# Minibinder design against an MmcQ/YjbR family protein

The target is an MmcQ/YjbR family DNA-binding protein.

Target sequence: MTGDEIRKIAFKIASQLPKSELDYPFGEDIPVFKVLGKVFMLSFDLQGQKVINLKVQPEHGEMLRDVYPSIRVGYHMNKRHWISVYEAEQIDANFIQDLVETSYELVSKTLTKAQKQILAIHQHT

Starting binder sequence: MEYSEEELRRRYKFAVIVERQAGDPESVQEAARKAEAYAALLRAKGVDVDEVKREADKWLEML

Here is the predicted structure of the unmutated complex.
Amino acid sequence: MTGDEIRKIAFKIASQLPKSELDYPFGEDIPVFKVLGKVFMLSFDLQGQKVINLKVQPEHGEMLRDVYPSIRVGYHMNKRHWISVYEAEQIDANFIQDLVETSYELVSKTLTKAQKQILAIHQHT
Amino acid sequence: MEYSEEELRRRYKFAVIVERQAGDPESVQEAARKAEAYAALLRAKGVDVDEVKREADKWLEML
Repeated sequence: MTGDEIRKIAFKIASQLPKSELDYPFGEDIPVFKVLGKVFMLSFDLQGQKVINLKVQPEHGEMLRDVYPSIRVGYHMNKRHWISVYEAEQIDANFIQDLVETSYELVSKTLTKAQKQILAIHQHT
Repeated sequence: MEYSEEELRRRYKFAVIVERQAGDPESVQEAARKAEAYAALLRAKGVDVDEVKREADKWLEML
């Protein structure tokens, strides 16, 4: 998949997650996805390639970087908690969906009890 | 084309965030230089740069 294809899929999945909001706090070239004020995905244009940054458990991120050459330490981000997904032929849409949903879930676990209740109500309406 | 105040604010905030978050020295150094340059331009426009820096600090809590 190209970087454009990966970004297109990731943005579609992210936009469908409960209470997901797309914002451009740093300009149109750095889209940011948040859930109730917490960031779970960013995107950069790196020399013409669209790259997505996702939050990970540090040990899982280490395994992903060992297995997938296209998965690298988070561009401009904390290297333990963030990965960057670059273009690759061996990455498919289901893999991207799993990464995006996992990032969202990790971030959602950090929300307050009240915020988690807001997500639960949204999912049942 | 010169950056607007709004664009300078966004670019300054991002430079501060990268300076704090990036794991490689080259990104940190480049972000620090950009932050200094954008701060000077913002001050020239009469902007309270310390307030913009505090906005960047609040954004860091969202990561």

The site considered here includes two target loop segments, Tyr24 to Ile30 and Tyr75 to Lys79, and strand residues such as Lys38, Val39, Leu42 and Phe44. The starting design is a 63-residue minibinder with three helices, and it cannot be placed on the target with confidence. All structures and outcomes here are computed predictions, and no binding has been measured. Each candidate is made from, and compared with, the best design so far, called the reference.

Candidate 1. For the variant with binder Val18 to Ile and Met62 to Arg, the predicted affinity holds steady. The first replacement slightly enlarges a branched side chain in helix 1, and the second adds a positive charge to helix 3. Neither design has a reliable placement, so there are no contacts to compare. The starting design remains the reference.

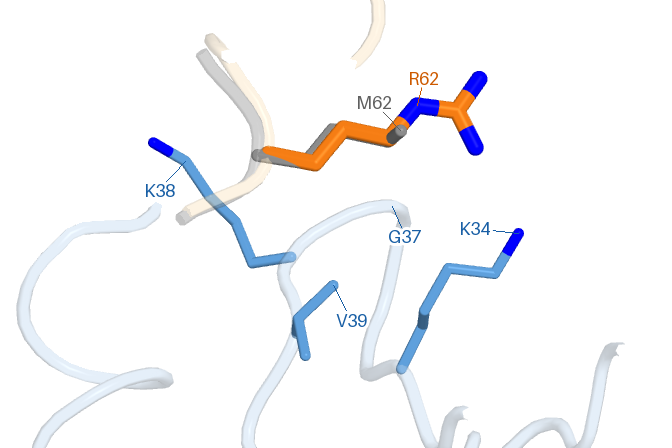
Binder Met62 to Arg, with the old side chain gray, the new one orange, and target Lys34, Gly37, Lys38 and Val39 blue. Only one of the repeated predictions is pictured each time, with dashes for its possible hydrogen bonds; the text counts only contacts that most of the models share.

Candidate 2. With Phe14 to Thr and Glu61 to Ala, the predicted affinity is compromised. Binder helix 1 loses an aromatic ring and helix 3 loses a negative charge. The binding mode is uncertain before and after, so the decline cannot be traced to a contact or to either replacement.

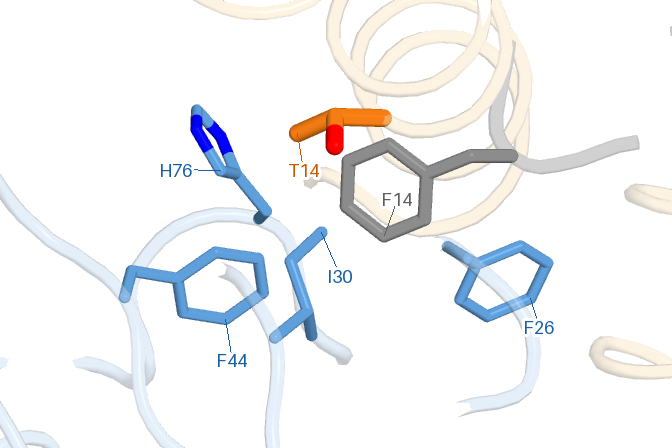
Binder Phe14 to Thr, with target Phe26, Ile30, Phe44 and His76.

Candidate 3. Introduced into the binder, Ala22 to Ser and Glu30 to Asp give a computed affinity that is about the same. These are modest changes, adding a hydroxyl in a loop and shortening an acidic side chain in helix 2. The binder still finds no convincing position, and neither is kept.

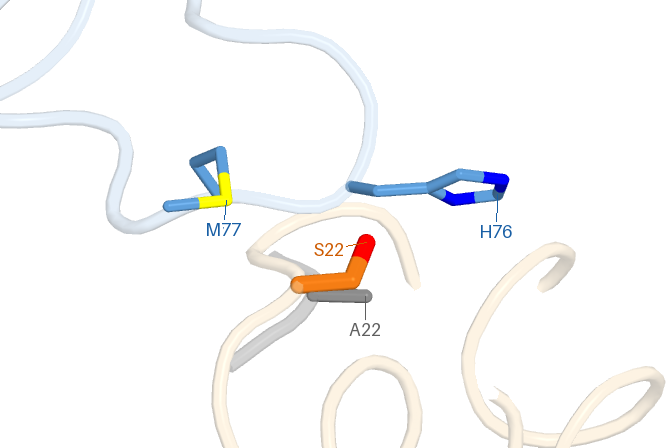
Binder Ala22 to Ser, with target His76 and Met77.

Candidate 4. The thing to know about Arg10 to Ile with Gly23 to Phe is that the pair weakens the predicted interaction. Both introduce hydrophobic side chains, replacing a charge in binder helix 1 and a flexible loop residue. With no dependable complex for either design, the cause stays open.

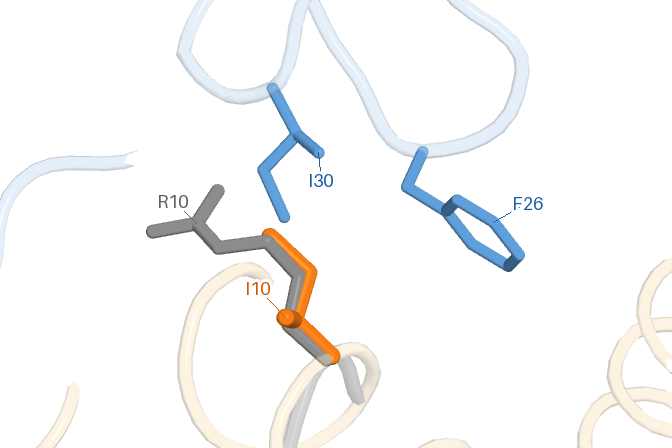
Binder Arg10 to Ile near target Phe26 and Ile30, with the old binder superimposed on the new pose.

Candidate 5. In the Glu61 to Pro variant, the modelled interaction is greatly strengthened. The binder now takes up a defined position, although Pro61, in helix 3, only grazes target Lys38. That contact is too slight to explain the gain. Proline restricts the backbone, so it may shape the end of the chain in a way that presents neighbouring binder residues to the target. This candidate becomes the reference.

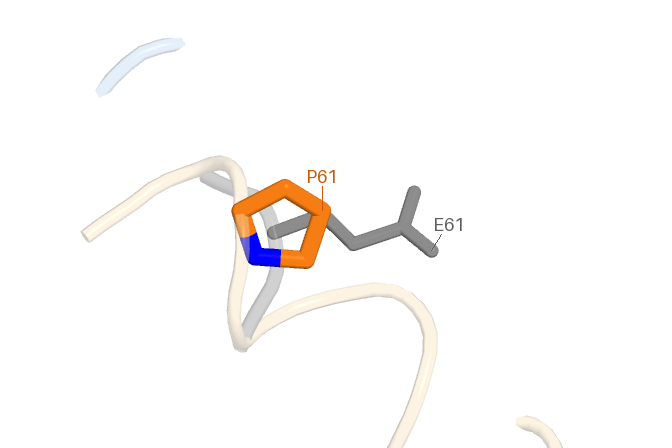
Binder Glu61 to Pro, with no target residue near enough to draw.

Candidate 6. For the variant with Arg10 to Lys and Asp24 to Thr, the predicted affinity improves. Like the arginine, binder Lys10 lies against target Pro25, Phe26 and Gly27, and it adds a hydrogen bond to the backbone of target Tyr24. Binder loop position 24 makes no lasting contact in either form. Elsewhere, binder Gln21 gains hydrogen bonds to the backbone of target His76 and Asn78, and binder Ser27 meets that histidine. A better fit along both target loops may explain the gain, though neither replacement can take the credit alone. Both enter the reference.

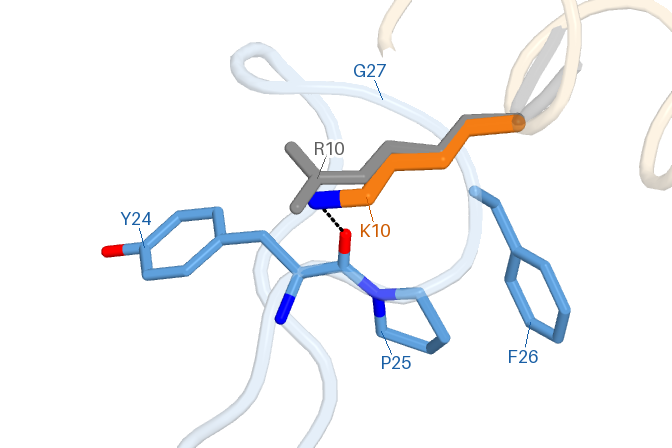
Binder Arg10 to Lys, with target Tyr24, Pro25, Phe26 and Gly27.

Candidate 7. With Gln29 to Ala, the expected affinity is essentially unaltered. Neither side chain at this position in binder helix 2 keeps up a contact with the target, which probably explains the indifference. The reference keeps Gln29.

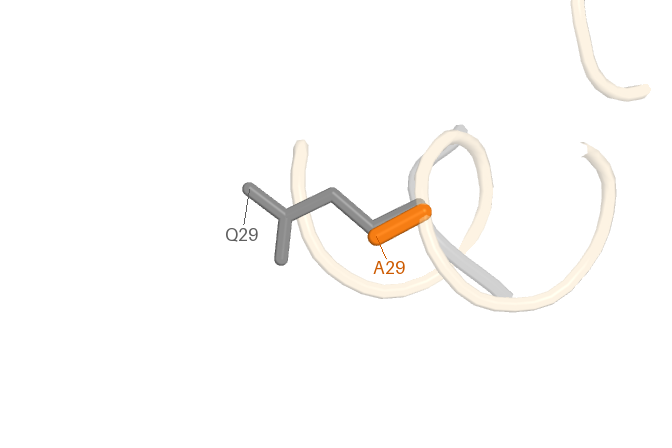
Binder Gln29 to Ala, with no target residue within drawing range.

Candidate 8. Introduced together, Glu7 to Tyr and Ala22 to Ser give a predicted affinity that is severely compromised. Binder Glu7, in helix 1, rests on target Gly27 and Glu28 and hydrogen-bonds to the Glu28 backbone, despite the nearby negative charges of Glu28 and Asp29. Tyrosine holds none of these contacts, while Ser22 still meets target His76 as alanine does. Binder Lys13 also loses its hold on target Pro25 and Phe26, and binder Gln21 its bond to His76. Losing Glu7 is a plausible cause, but the serine may contribute.

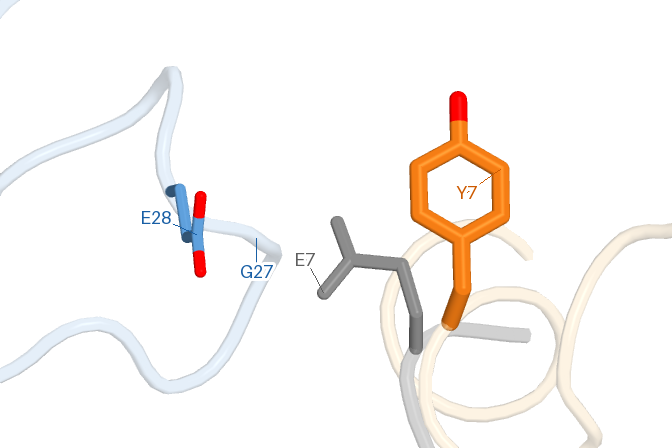
Binder Glu7 to Tyr, with target Gly27 and Glu28.

Candidate 9. The main point about Trp59 to Phe with Leu63 to Asn is that the pair sharply weakens the modelled interaction. In the reference, binder Trp59 in helix 3 sits against target Pro25, Phe26, Lys34 and Val39. The binder's terminal Leu63 touches target Val39 and Met77, and its backbone hydrogen-bonds to target Lys55. The variant cannot be placed reliably. A smaller ring and a polar end residue probably remove too much hydrophobic packing, in unknown shares.

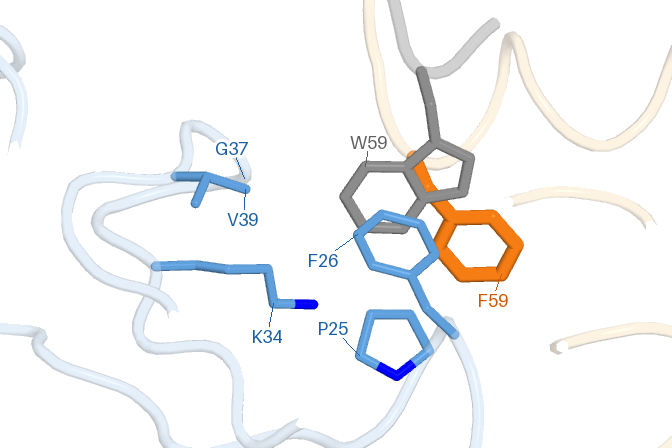
Binder Trp59 to Phe near target Pro25, Phe26, Lys34 and Val39, with the variant superimposed on the earlier pose.

Candidate 10. In the Pro61 to Ala variant, the predicted interaction is greatly weakened. Where proline only brushes target Lys38, the alanine backbone forms a hydrogen bond to it, but binder Met62 loses its packing against that lysine. This suggests that proline helps through the shape it gives the chain, and that simply removing the original glutamate is not enough. Pro61 stays.

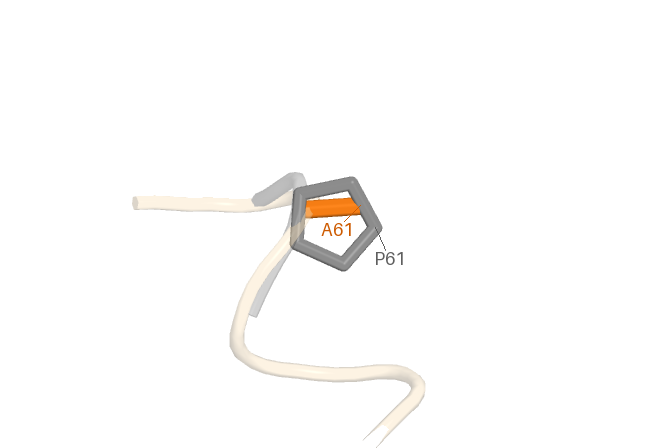
Binder Pro61 to Ala, with no target residue close enough to show.

Candidate 11. For the Ala22 to Gly variant, the computed affinity declines steeply. Binder Ala22 nestles against target His76, whereas glycine only skims His76 and Met77. Hydrogen bonds to the target backbone also disappear, from binder Lys13 to Pro25 and from binder Gln21 to His76 and Asn78. Removing the methyl group may both cost packing and loosen the loop that follows helix 1.

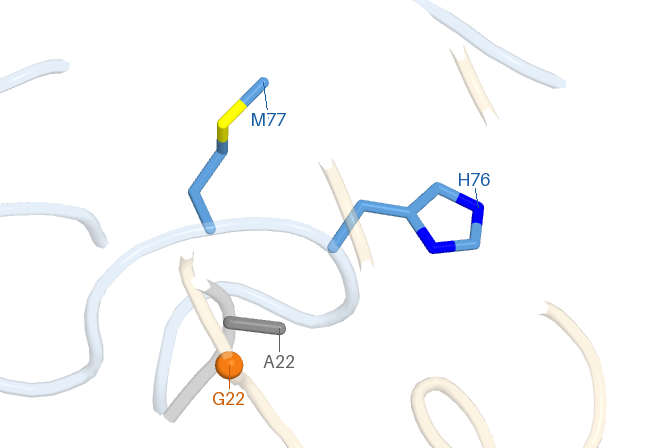
Binder Ala22 to Gly, with target His76 and Met77.

Candidate 12. With Lys10 to Arg and Gln21 to Val, the predicted affinity is about unaltered. Binder Arg10 keeps the packing against target Pro25, Phe26 and Gly27 but lacks the bond to Tyr24. Binder Val21 gives up glutamine's bonds to the target backbone and only lightly touches His76, Met77 and Asn78. The contacts do not explain the tie, which suggests these hydrogen bonds are dispensable. Neither replacement is kept.

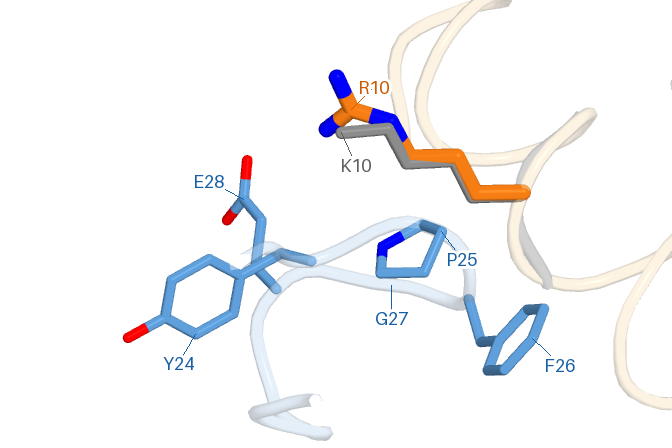
Binder Lys10 to Arg, with target Tyr24 through Glu28.

Candidate 13. Introduced into the binder, Lys10 to Arg and Phe14 to Lys give a far lower expected affinity. In the reference, binder Lys10 lies along target Tyr24 to Gly27, and binder Phe14 sits among target Phe26, Ile30, Phe44 and His76. The variant has no trustworthy binding mode. Since Arg10 is tolerated in candidate 12, the likelier cause is the charged lysine at position 14, which would be costly to bury in a largely nonpolar patch.

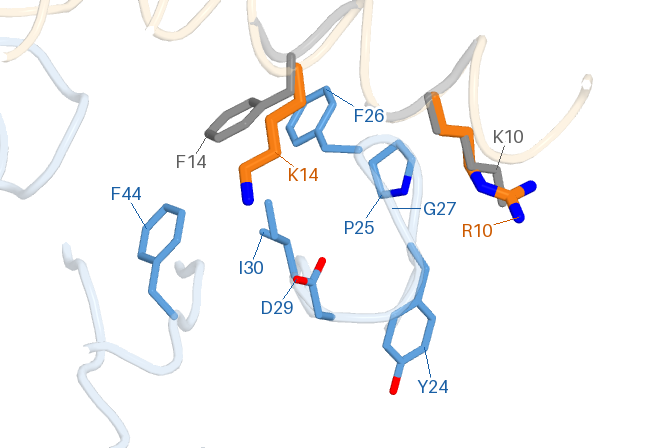
Binder Phe14 to Lys and Lys10 to Arg near target Tyr24 through Gly27, Asp29, Ile30 and Phe44, with the variant superimposed on the earlier pose.

Candidate 14. The thing to know about Phe14 to Trp with Ala22 to Asp is that the pair strengthens the predicted interaction. Binder Trp14 keeps the partners of phenylalanine, reaches target Leu42 and Met77 as well, and hydrogen-bonds to His76. Binder Asp22 stays against target His76, bonds to its backbone and forms a salt bridge with target Lys79. Binder Lys10 gains packing on target Tyr24, while binder Lys13 lets go of Pro25 and Phe26 and binder Gln21 loses its bond to Asn78. Fuller coverage of the nonpolar patch and the complementary charge may both help, but their effects are not separated. This candidate becomes the reference.

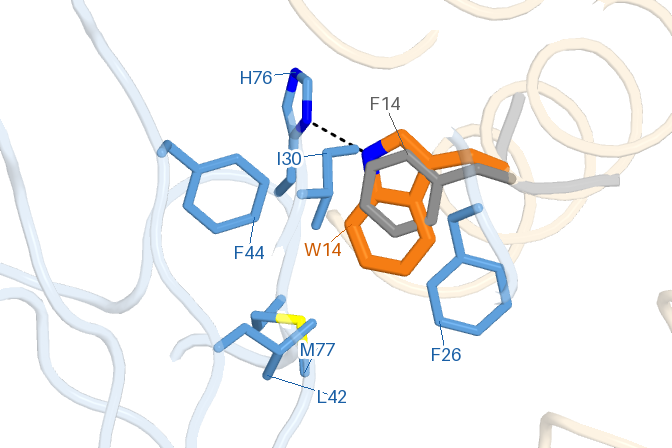
Binder Phe14 to Trp, with target Phe26, Ile30, Leu42, Phe44, His76 and Met77.

Candidate 15. In the Trp59 to Tyr variant, the computed interaction is much weakened. Tyrosine touches the same target residues, Pro25, Phe26, Lys34 and Val39, and adds a backbone-to-backbone hydrogen bond with Val39. Binder Lys13 and Gln21 recover their earlier contacts, but binder Glu7 comes away from target Gly27 and Glu28. The local contacts do not account for so large a loss. The smaller ring may fill the site less well and shift the binder.

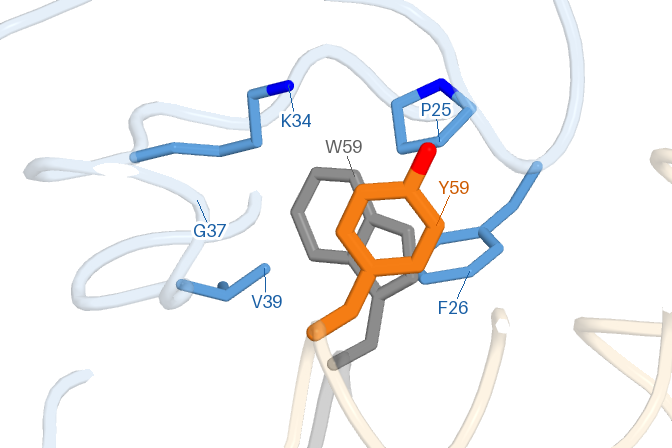
Binder Trp59 to Tyr near target Pro25, Phe26, Lys34 and Val39, with the old binder superimposed on the new pose.

Candidate 16. For the variant with Glu7 to Ile and Val18 to Phe, the predicted affinity falls sharply. In the reference, binder Glu7 bonds to the backbone of target Glu28, and binder Val18 leans on target His76. The variant has no dependable placement. An isoleucine side chain cannot hydrogen-bond, and phenylalanine may crowd the histidine, so either could be responsible.

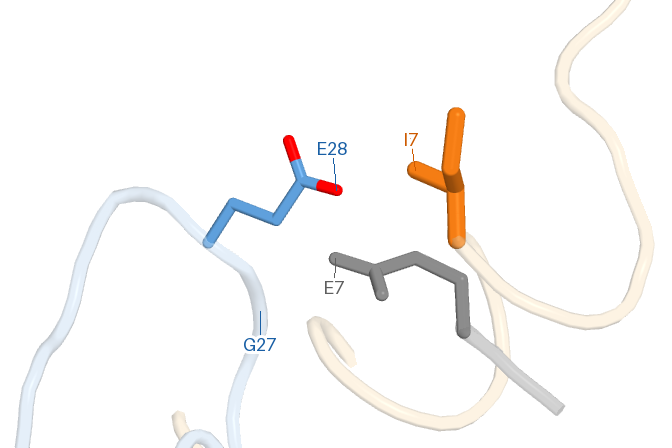
Binder Glu7 to Ile, with target Gly27 and Glu28.

Candidate 17. With Lys10 to His and Leu63 to Phe, the modelled affinity is severely compromised. Binder Lys10 runs along target Tyr24 to Gly27 in the reference, and binder Leu63 fits against target Val39 and Met77. With both replaced, the binder's position becomes uncertain. Histidine may lack lysine's reach, or the rigid phenyl ring may fit poorly in leucine's place.

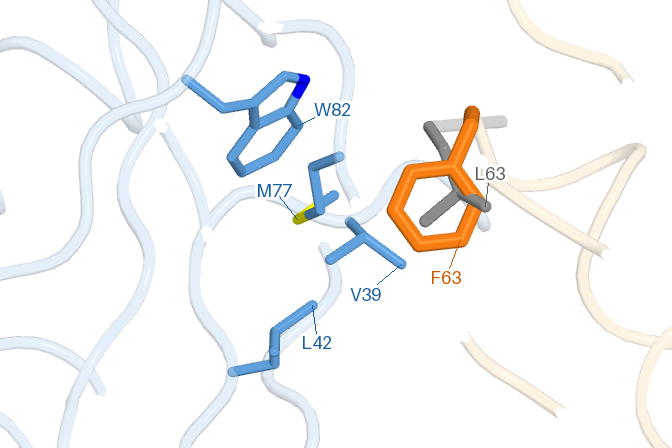
Binder Leu63 to Phe, with target Val39, Leu42, Met77 and Trp82.

Candidate 18. Introduced into binder helix 1, Ile17 to Val and Gln21 to Phe give a much lower predicted affinity. Val17 still touches target Phe26. Phe21 keeps contact with target Met77 and extends to Asn78 and Trp82, but loses the bond to the His76 backbone. Binder Trp14 also loses its hydrogen bond to that histidine. Because Val21 is tolerated without glutamine's bonds in candidate 12, the ring's bulk or the shorter residue at 17 seems a likelier cause than the missing glutamine bond.

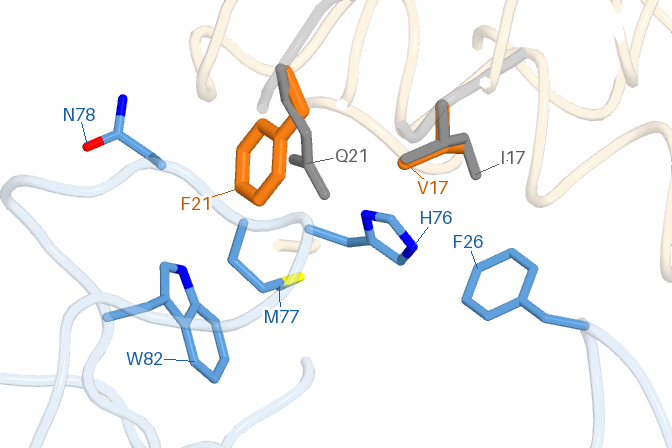
Binder Gln21 to Phe and Ile17 to Val, with target Phe26, His76, Met77, Asn78 and Trp82.

The best design overall is candidate 14, with a confidently modelled interface and far better predicted binding than the start. It carries Arg10 to Lys, Phe14 to Trp, Ala22 to Asp, Asp24 to Thr and Glu61 to Pro.

Final binder sequence: MEYSEEELRKRYKWAVIVERQDGTPESVQEAARKAEAYAALLRAKGVDVDEVKREADKWLPML

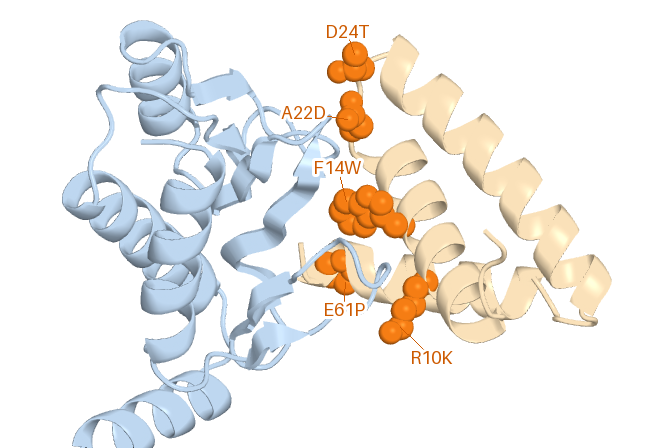
The final complex, with the target pale blue, the binder pale orange and the side chains that differ from the start as orange spheres.

The predictions favor a binder that meets this target with helix 1 and the end of helix 3. Binder position 14 suits a large aromatic over the target patch of Phe26, Ile30 and Phe44, and does best as tryptophan paired with Asp22, which reaches target His76 and Lys79. Along the target loop from Tyr24 to Asp29, the favored binder has Glu7 bonding to the backbone, lysine or arginine at 10, and Arg11 in a salt bridge with Asp29, although Arg11 is never varied. At the other end of the binder, the predictions favor Trp59 and Leu63 against target Val39, with Pro61 probably setting the shape of the chain.

They disfavor tyrosine at binder position 59, glutamate or alanine at 61, and glycine at 22, each shown by a single replacement. Paired replacements argue less firmly against a polar or charged residue at 14, a hydrophobic one at 7 or 10, bulky rings at 18 or 21, and asparagine or phenylalanine at 63. Overall, they appear to favor close packing and a suitable backbone shape over any one added hydrogen bond.